# A nanobody against ribosomal protein uS10: a case study in interface chemistry

The target is uS10, a protein of the small ribosomal subunit, here from Candidatus Bipolaricaulota. The binder is a nanobody, a single antibody domain that makes contact mainly through three loops, CDR1 to CDR3. Structures and outcomes alike were computed by a structure prediction model, not measured, and may not reflect real binding.

Target sequence: MAREKIRIKVQSYDHELVDAAVRKIVDTAMASRAKVSGPIPLPTERRLYAVLRSPHVDKRSMEHFERKVHRRLIDIKEPTAATINALMEVELPTGIDIEIKL

Starting nanobody: QVQLVESGGRLVQTGGSLRLSCAASGDTDSVDIYGWFRQAPGKEREFVAAIFPEGGRTYYADSVAGRFTISRDNAKNTVALQMNSLKPEDTAIYYCAARILSRGGESEVYWGQGTQVTVSS

Backbone model:
Amino acid sequence: MAREKIRIKVQSYDHELVDAAVRKIVDTAMASRAKVSGPIPLPTERRLYAVLRSPHVDKRSMEHFERKVHRRLIDIKEPTAATINALMEVELPTGIDIEIKL
Amino acid sequence: QVQLVESGGRLVQTGGSLRLSCAASGDTDSVDIYGWFRQAPGKEREFVAAIFPEGGRTYYADSVAGRFTISRDNAKNTVALQMNSLKPEDTAIYYCAARILSRGGESEVYWGQGTQVTVSS
């Protein structure tokens, strides 16, 4: 296997934005004739916020507000110049976070 | 926000060499990819070269591979394009670009003002 790949992690609180961004990246990479592995769902990160519902504190009476961070992993294998151009120009929705590893 | 200022464009003869420079300032630690693009009159902007600050990996359009070299000086926050064996087809306005893909739910591309390169026959 060629050793070159681009690993992209996409995450957001909004799974629809994550899925849309992932679709754009995958479609763009495949159009550039790069090989794509994924998208692979990563474990959802859960962030819990506890809010007391009454003046008398009781952990069993606490209300939890959950925020889920949806994450996907994409490997672009054997990227071409067209692949890199696509990454420079791709329009992605706001509200997502992307991390690139080489 | 990233600001990019290109310099070094001028008239050169076919077969000549030229080095373009791009000074980056602002939130440069967040840049994921630096690139050079060019636009000839009446044509769409086309990709020339890119460099990933992390690891220094480079990529080139087929039309310039072997003739152009992109490089980065992290200490000076500059990105350079060394252009050798220039051809009339290389005539264009050359733009430096910085792509930020990470963070905060914003996906941004920053462009410089461009520098004119003209290759005479």
């Amino acid at each position: 296997m060629a050793r070159e790949k681009i690993r992209i992690k996409v995450q957001s609180y909004d799974h629809e934005l994550v899925d849309a961004a992932v679709r754009k990246i995958v479609d763009t990479a495949m159009a550039s004739r790069a090989k794509v592995s994924g998208p692979i769902p990563l474990p959802t990160e859960r962030r819990l916020y506890a809010v007391l519902r009454s003046p008398h504190v009781d952990k069993r009476s606490m209300e939890h507000f959950e925020r889920k961070v949806h994450r996907r992993l994409i490997d672009i294998k054997e990227p071409t110049a067209a692949t890199i151009n696509a990454l420079m120009e791709v329009e992605l929705p706001t509200g997502i976070d992307i991390e690139i590893k080489l | 926000q990233v600001q990019l200022v290109e310099s070094g464009g001028r008239l050169v003869q076919t077969g000549g060499s030229l080095r373009l420079s791009c000074a980056a300032s602002g939130d440069t630690d967040s840049v994921d990819i630096y690139g050079w693009f060019r636009q000839a009159p009446g044509k769409e902007r086309e990709f020339v070269a890119a460099i990933f600050p992390e690891g220094g990996r480079t990529y080139y359009a087929d039309s310039v591979a072997g003739r152009f070299t992109i490089s980065r000086d992290n200490a000076k926050n500059t990105v350079a394009l060394q252009m050798n064996s220039l051809k009339p087809e290389d005539t264009a306005i050359y733009y430096c670009a910085a792509r930020i893909l990470s963070r905060g739910g914003e996906s941004e591309v920053y462009w410089g003002q461009g520098t004119q390169v003209t290759v005479s026959s």

Residues are numbered sequentially along each chain. The target site combines a helix (A81 to E89), the loop after it (V90 to I96) and a strand (D97 to K101), with E4 to I6 and P79 alongside. It is largely nonpolar, with exposed backbone and an acidic residue, E4, at one side. In the starting pose, the binder's I33, F37 and F47 lay against the helix, F52, R57 and Y59 of CDR2 reached I84, I100, L102 and E4, and CDR3 ran beside the loop and strand.

## 1. F52L and V109L

The first round paired a CDR2 mutation, F52L, with V109L near the end of CDR3. Predicted binding was unchanged, and the starting design remained the baseline. F52 had packed on the target's I84, I100 and L102; L52 kept I84 and L102. Residue 109 touched M88 only lightly in either form. Leucine is smaller than phenylalanine but still hydrophobic, which may be why the swap was tolerated.

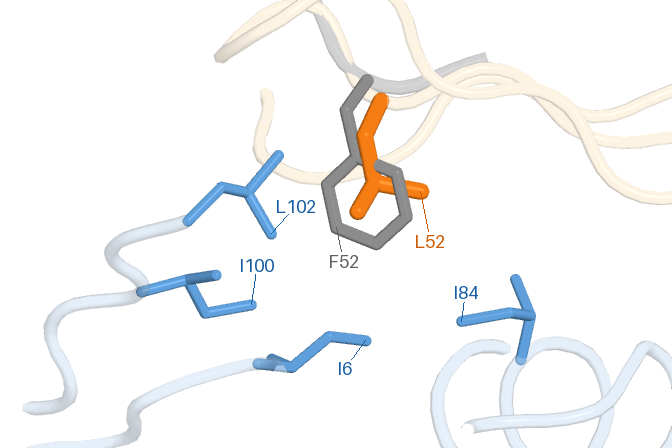
F52L, with the old side chain in gray, the new one in orange and the target's I6, I84, I100 and L102 in blue. Throughout, dashed lines are the polar contacts of just the one model drawn; the discussion ignores those that don't recur across predictions.

## 2. F52L and Y59R

F52L returned, now with Y59R, also in CDR2. This pair was predicted to be strongly deleterious, and the baseline stayed. Y59 had packed on the target's P79 and I84. The model gave no reliable placement for the variant, so its contacts cannot be read. Since F52L had been tolerated in another pairing, suspicion falls on Y59R: a charged arginine probably suits this nonpolar patch poorly.

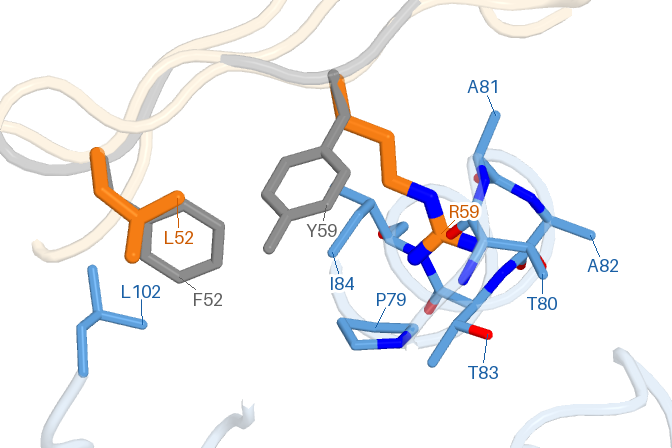
Y59R and F52L laid onto the earlier design's pose, near the target's P79, I84 and L102.

## 3. R103V

This round tested R103V alone, in CDR3. It was predicted to be neutral, so the baseline did not move. R103 had made only slight contact with the target's I96, D97 and I98, while V103 packed on D97. The arginine seems to have had little to lose here, which may explain why a small nonpolar residue could replace it.

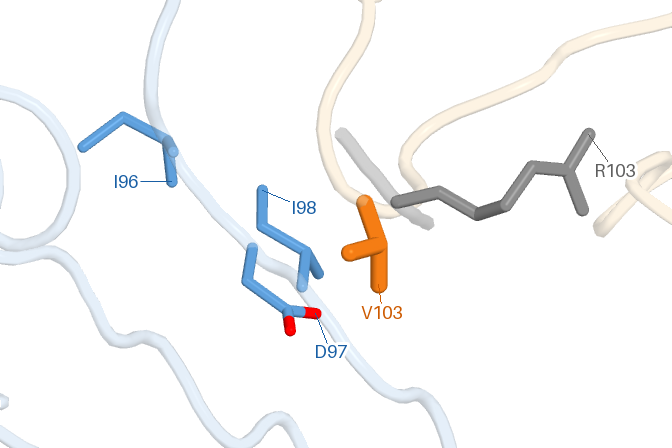
R103V beside the target's I96, D97 and I98.

## 4. F52L and R99K

F52L was combined with R99K, at the start of CDR3. Predicted affinity increased, and the double mutant became the new baseline. The R99 side chain had hydrogen-bonded to the backbone of the target's M88 and V90; K99 kept both bonds and its packing on M88, losing only the packing on V90. L52 now rested on I6, while I33 gained I84 and L101 gained L92. Lysine preserves the positive charge and the bonding ability, a likely reason the anchor survived. How much each mutation contributed is unresolved.

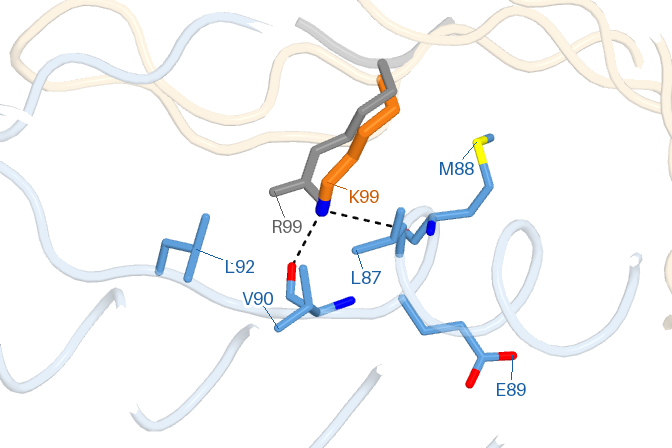
R99K near the target's M88, E89 and V90.

## 5. G105S

G105S added a small polar side chain in CDR3. Predicted affinity was essentially the same, and the baseline was kept. G105 had lightly touched the target's T94 and G95; S105 touched P93 and T94 just as lightly. Nearby, S107 gained a backbone-to-backbone hydrogen bond with L92, without a clear benefit. With so little contact at 105, a small change there probably matters little.

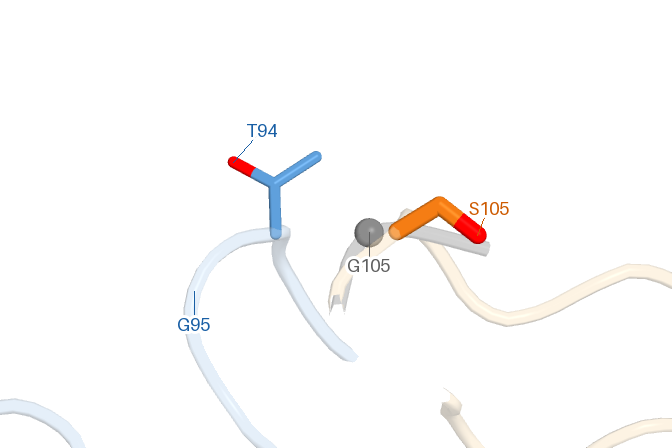
G105S near the target's T94 and G95.

## 6. I33Y and G105H

Here I33Y, in CDR1, was joined by G105H. The pair was a far poorer predicted binder, and the baseline stood. I33 had packed on the target's I84 and M88, whereas the variant's pose was too uncertain to interpret. Tyrosine is bulkier and more polar than isoleucine, so it may not fit among these nonpolar side chains. Histidine at 105 could also have contributed, since only serine had been tried there.

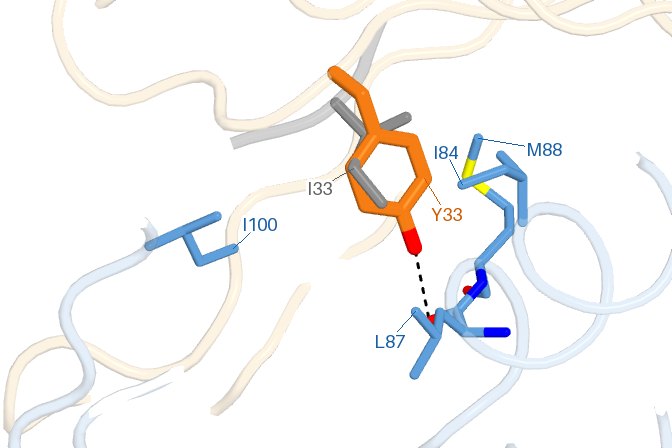
I33Y near the target's I84, L87, M88 and I100.

## 7. S102A

S102A removed a single hydroxyl group from CDR3. It was predicted to be beneficial, and the baseline now carried A102 as well as L52 and K99. The S102 side chain had hydrogen-bonded to the backbone of the target's I96. A102 lost that bond but still packed on I96 and I98 and kept its backbone-to-backbone bond with I98. The contacts alone do not account for the gain; one possibility is that a nonpolar side chain is more at ease between two isoleucines.

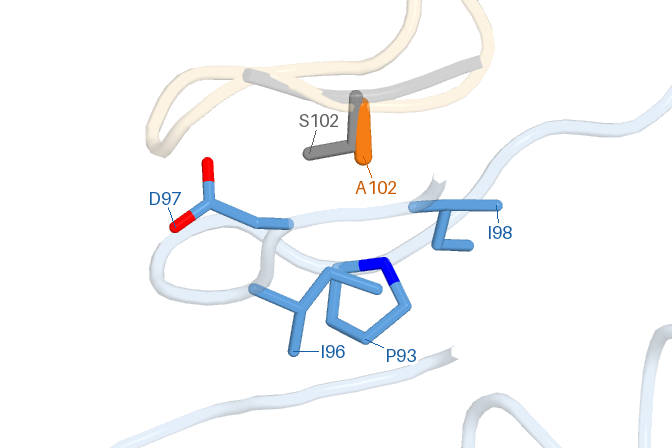
S102A near the target's P93, I96, D97 and I98.

## 8. L101F and G104H

Two CDR3 neighbors changed together, L101F and G104H. Predicted binding was reduced, and the baseline was retained. F101 kept L101's contacts with the target's L92, I98 and I100 and added L87. At 104, however, glycine's backbone had hydrogen-bonded with G95, I96 and D97, and H104 made only light contact with I96 and D97. Losing those bonds is the likelier cost, because histidine brings a side chain where glycine has none, but the pair was not separated.

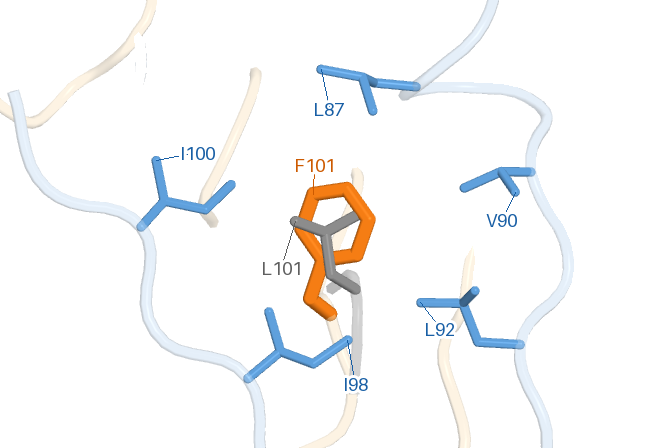
L101F near the target's L87, L92, I98 and I100.

## 9. A50G and G105S

A50G, at the edge of CDR2, was tested with a second trial of G105S. The result was neutral by prediction, leaving the baseline in place. A50 had only grazed the target's I84, and G50 had no steady contact. S105 again brushed P93 and T94. Contact with I84 shifted from I33 to F47. Both positions were marginal to the interface, which fits the lack of effect.

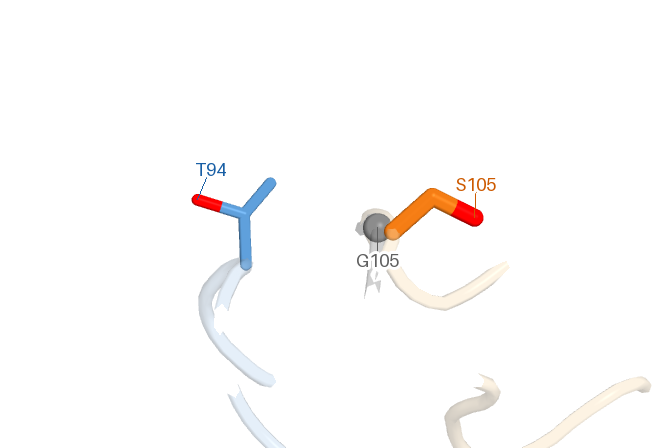
G105S near the target's T94.

## 10. D32V and Y59N

D32V in CDR1 came with Y59N in CDR2. Predicted affinity was much lower, and the baseline held. D32 had packed on the target's I100. Y59 had packed on P79, A81 and I84 and hydrogen-bonded to E4. No trustworthy pose emerged for the variant. Asparagine is smaller than tyrosine and has no aromatic ring, so it probably could not cover the same surface, though D32V may share the blame.

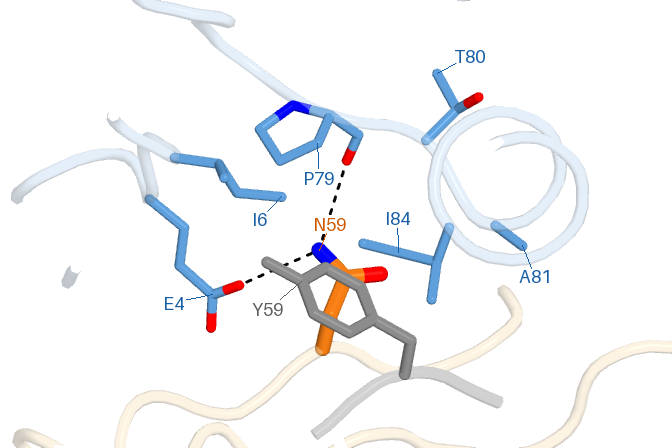
Y59N near the target's E4, P79, A81 and I84.

## 11. A102Q and S107K

This round placed longer polar side chains at two CDR3 positions, A102Q and S107K. The double mutant was a poorer predicted binder, and the baseline was unchanged. Q102 still packed on the target's I98 but lost I96 and the backbone bond with I98. S107's side chain had hydrogen-bonded to the backbone of V90 and L92; K107 had no steady contact. R103 and G104 also lost bonds to the strand and loop. Greater bulk may have disturbed this close-fitting stretch, but the two effects cannot be separated.

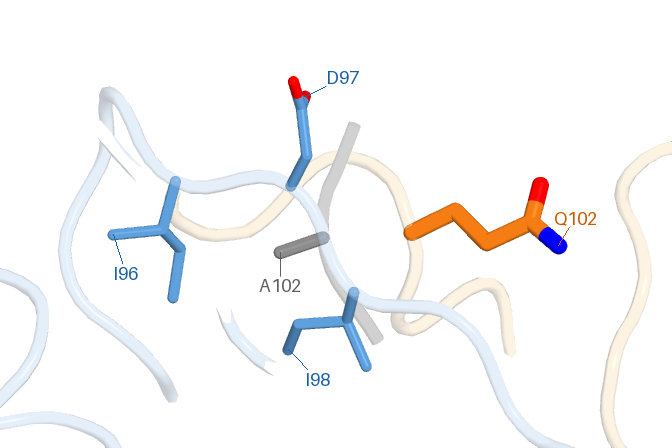
A102Q near the target's I96, D97 and I98.

## 12. A97S

A97S made a small change just before the CDR3 anchor at 99. Predicted binding was about the same, so the baseline carried on. Both A97 and S97 touched the target's M88 only lightly, although V109 no longer packed on M88. Adding one hydroxyl at so slight a contact would be expected to matter little.

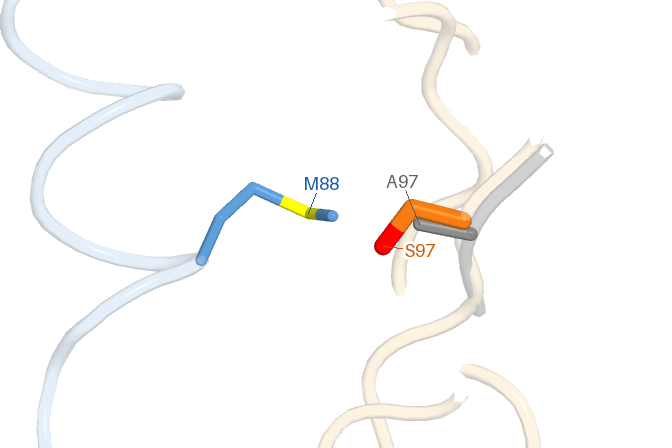
A97S near the target's M88.

## 13. G105F and E106I

Two adjacent CDR3 residues became hydrophobic, G105F and E106I. The pair was a better predicted binder and became the new baseline. Yet contact did not grow: F105 only brushed the target's T94, and I106 touched T94 more lightly than E106 had. The contacts do not explain the improvement, and neither mutation was tested alone.

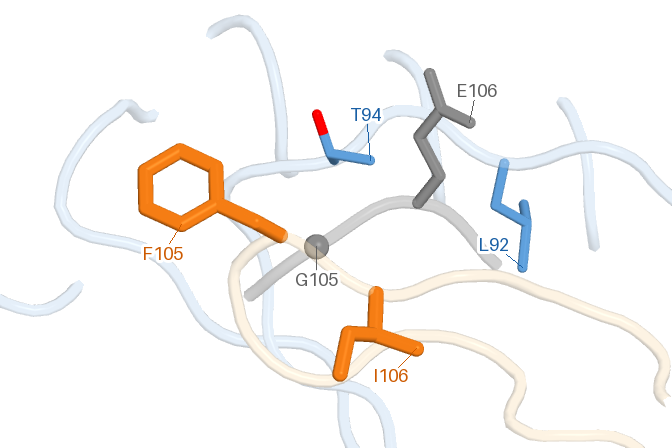
G105F and E106I near the target's L92 and T94.

## 14. P53V and F105Y

P53V in CDR2 was paired with F105Y in CDR3. Predicted affinity did not change appreciably, and the baseline stayed. Neither P53 nor V53 had steady contact with the target. Y105 lightly touched T94 and G95, where F105 had touched T94 alone. I33 lost its packing on I84 and L87, without a clear penalty. Tyrosine keeps the aromatic ring, which may be why it was an acceptable substitute.

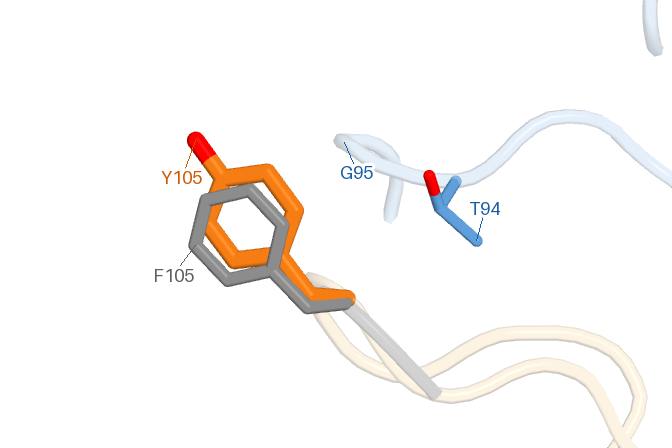
F105Y near the target's T94 and G95.

## 15. L52F

L52F restored the original CDR2 phenylalanine by itself. Predicted affinity decreased, and the baseline kept L52. F52 actually touched more of the target, packing on I6, I84, I100 and L102 where L52 had packed on I6 and I100. Around it, though, I33 lost I84, E54 lost L102 and Y59 lost A81. The larger ring may have gained its contacts at its neighbors' expense.

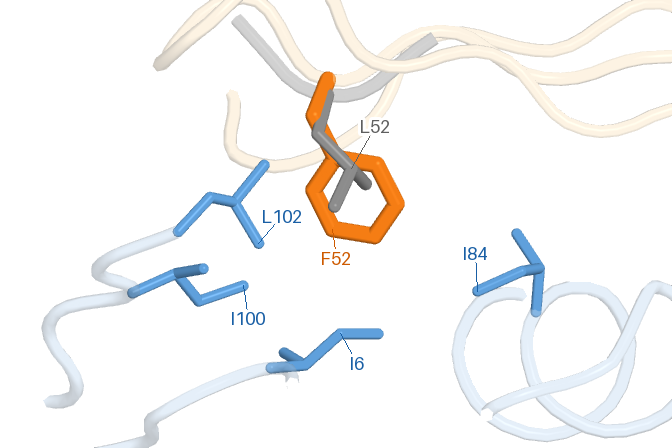
L52F near the target's I6, I84, I100 and L102.

## 16. K99F

K99F tested the CDR3 anchor on its own. It was predicted to be severely deleterious, and the baseline stood. The K99 side chain had hydrogen-bonded to the backbone of the target's M88 and V90 while packing on M88. The variant had no dependable pose. Phenylalanine has neither the charge nor the hydrogen-bonding ability, a probable reason for the loss.

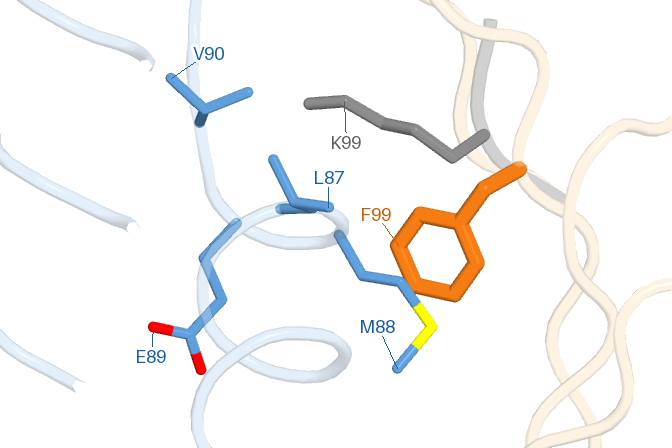
K99F near the target's L87, M88, E89 and V90.

## 17. K99I

K99I placed an aliphatic side chain at the same position, again alone. Predicted binding was greatly reduced, and the baseline remained. Once more, no interface could be read with confidence. Isoleucine, like phenylalanine, cannot form the bonds lysine made to M88 and V90, so the missing polar group is the simplest shared explanation.

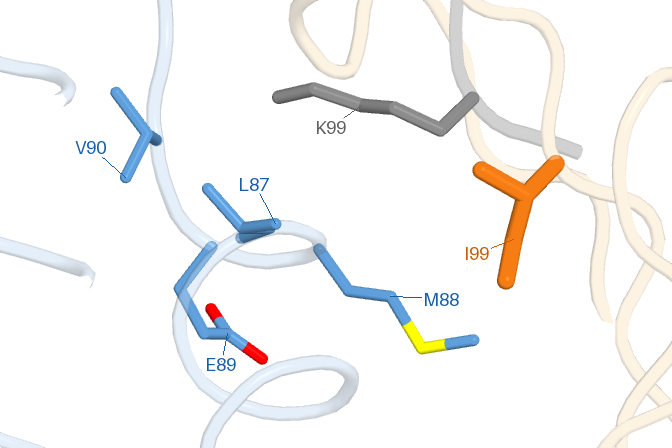
K99I near the target's L87, M88, E89 and V90.

## 18. R57Y and K99M

R57Y in CDR2 was combined with K99M. The predicted loss was again large, and the baseline was kept. R57 had formed a salt bridge with the target's E4 and hydrogen-bonded to the backbone of K5; tyrosine cannot supply that positive charge. Methionine likewise lacks lysine's charge. The pose was unreliable, and although K99M resembles the earlier failures at 99, the share due to R57Y is unknown.

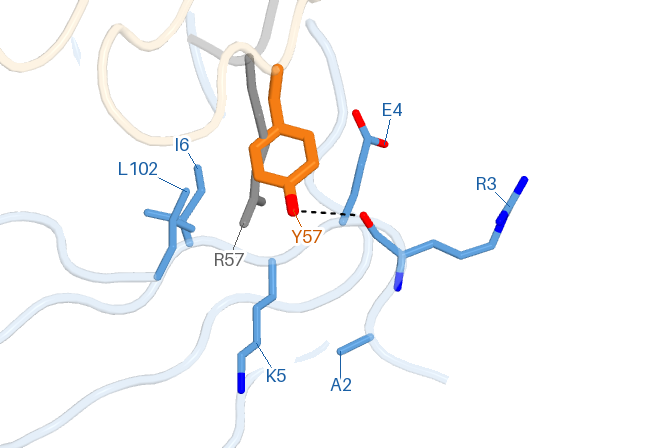
R57Y near the target's E4, K5 and L102.

## 19. Y59M and R103Y

Y59M in CDR2 was tested with R103Y in CDR3. This pair was also a far poorer predicted binder, and the baseline did not change. Y59 had hydrogen-bonded to the target's E4 and packed on P79, A81 and I84; R103 had hydrogen-bonded to the backbone of I98. The new pose could not be trusted. Methionine is hydrophobic but offers neither the ring nor the hydroxyl, a plausible weakness, though R103Y may have contributed.

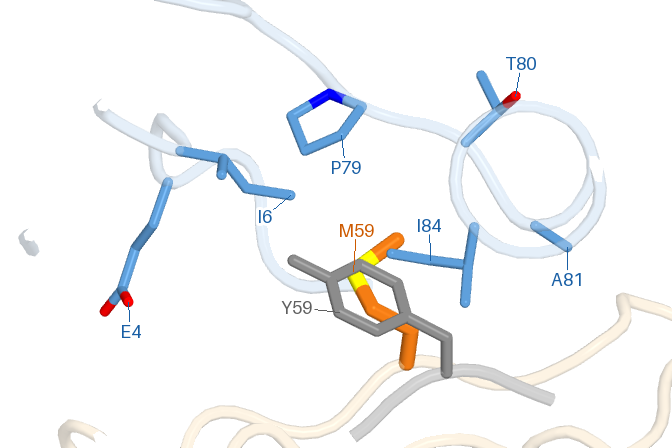
Y59M near the target's E4, P79, A81 and I84.

## The final design

The best design was the one reached in round 13, carrying F52L, R99K, S102A, G105F and E106I. Its predicted affinity was far higher than that of the starting nanobody, and its modelled interface was confident.

Final nanobody: QVQLVESGGRLVQTGGSLRLSCAASGDTDSVDIYGWFRQAPGKEREFVAAILPEGGRTYYADSVAGRFTISRDNAKNTVALQMNSLKPEDTAIYYCAAKILARGFISEVYWGQGTQVTVSS

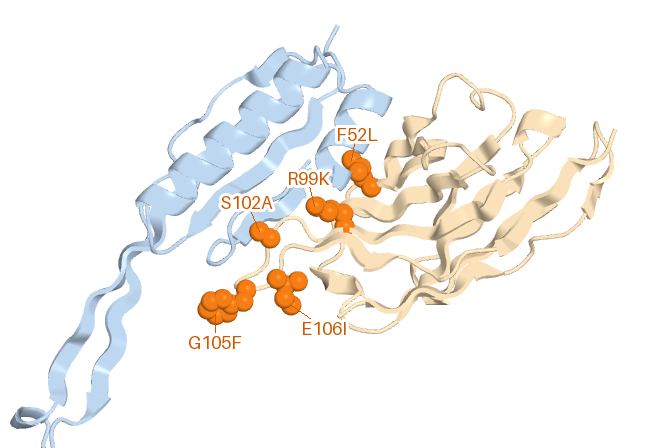
The whole final complex, with the target in pale blue, the binder in pale orange and the side chains that differ from the start as orange spheres.

## What this target wants from a binder

The predictions favor a binder that covers the nonpolar surface and also bonds to the exposed backbone. The clearest requirement is at 99, where a positively charged, hydrogen-bonding side chain reaches the backbone of M88 and V90. Arginine and lysine both gave usable poses, while phenylalanine and isoleucine, each tested alone, were heavily penalized.

Position 59 appears to need tyrosine, which packs on P79, A81 and I84 and bonds to E4. Arginine, asparagine and methionine all accompanied large losses, but always alongside another mutation. At 52, leucine was favored over phenylalanine in the final background, a reminder that more contact is not always better.

Along CDR3, small residues at 102 and 104 suit the close backbone pairing with G95, I96 and I98. Alanine at 102 was preferred to serine; the larger replacements at 102 and 104 fared worse, though only in pairs. R57, with its salt bridge to E4, and I33, packed against the helix, look worth keeping on similarly mixed evidence. Position 105 tolerated serine, and there phenylalanine and tyrosine performed alike, but the gain that came with F105 and I106 remains unexplained.

What the predictions advise against is giving up the charge at 99, replacing the tyrosine at 59, or crowding the CDR3 stretch that runs along the strand.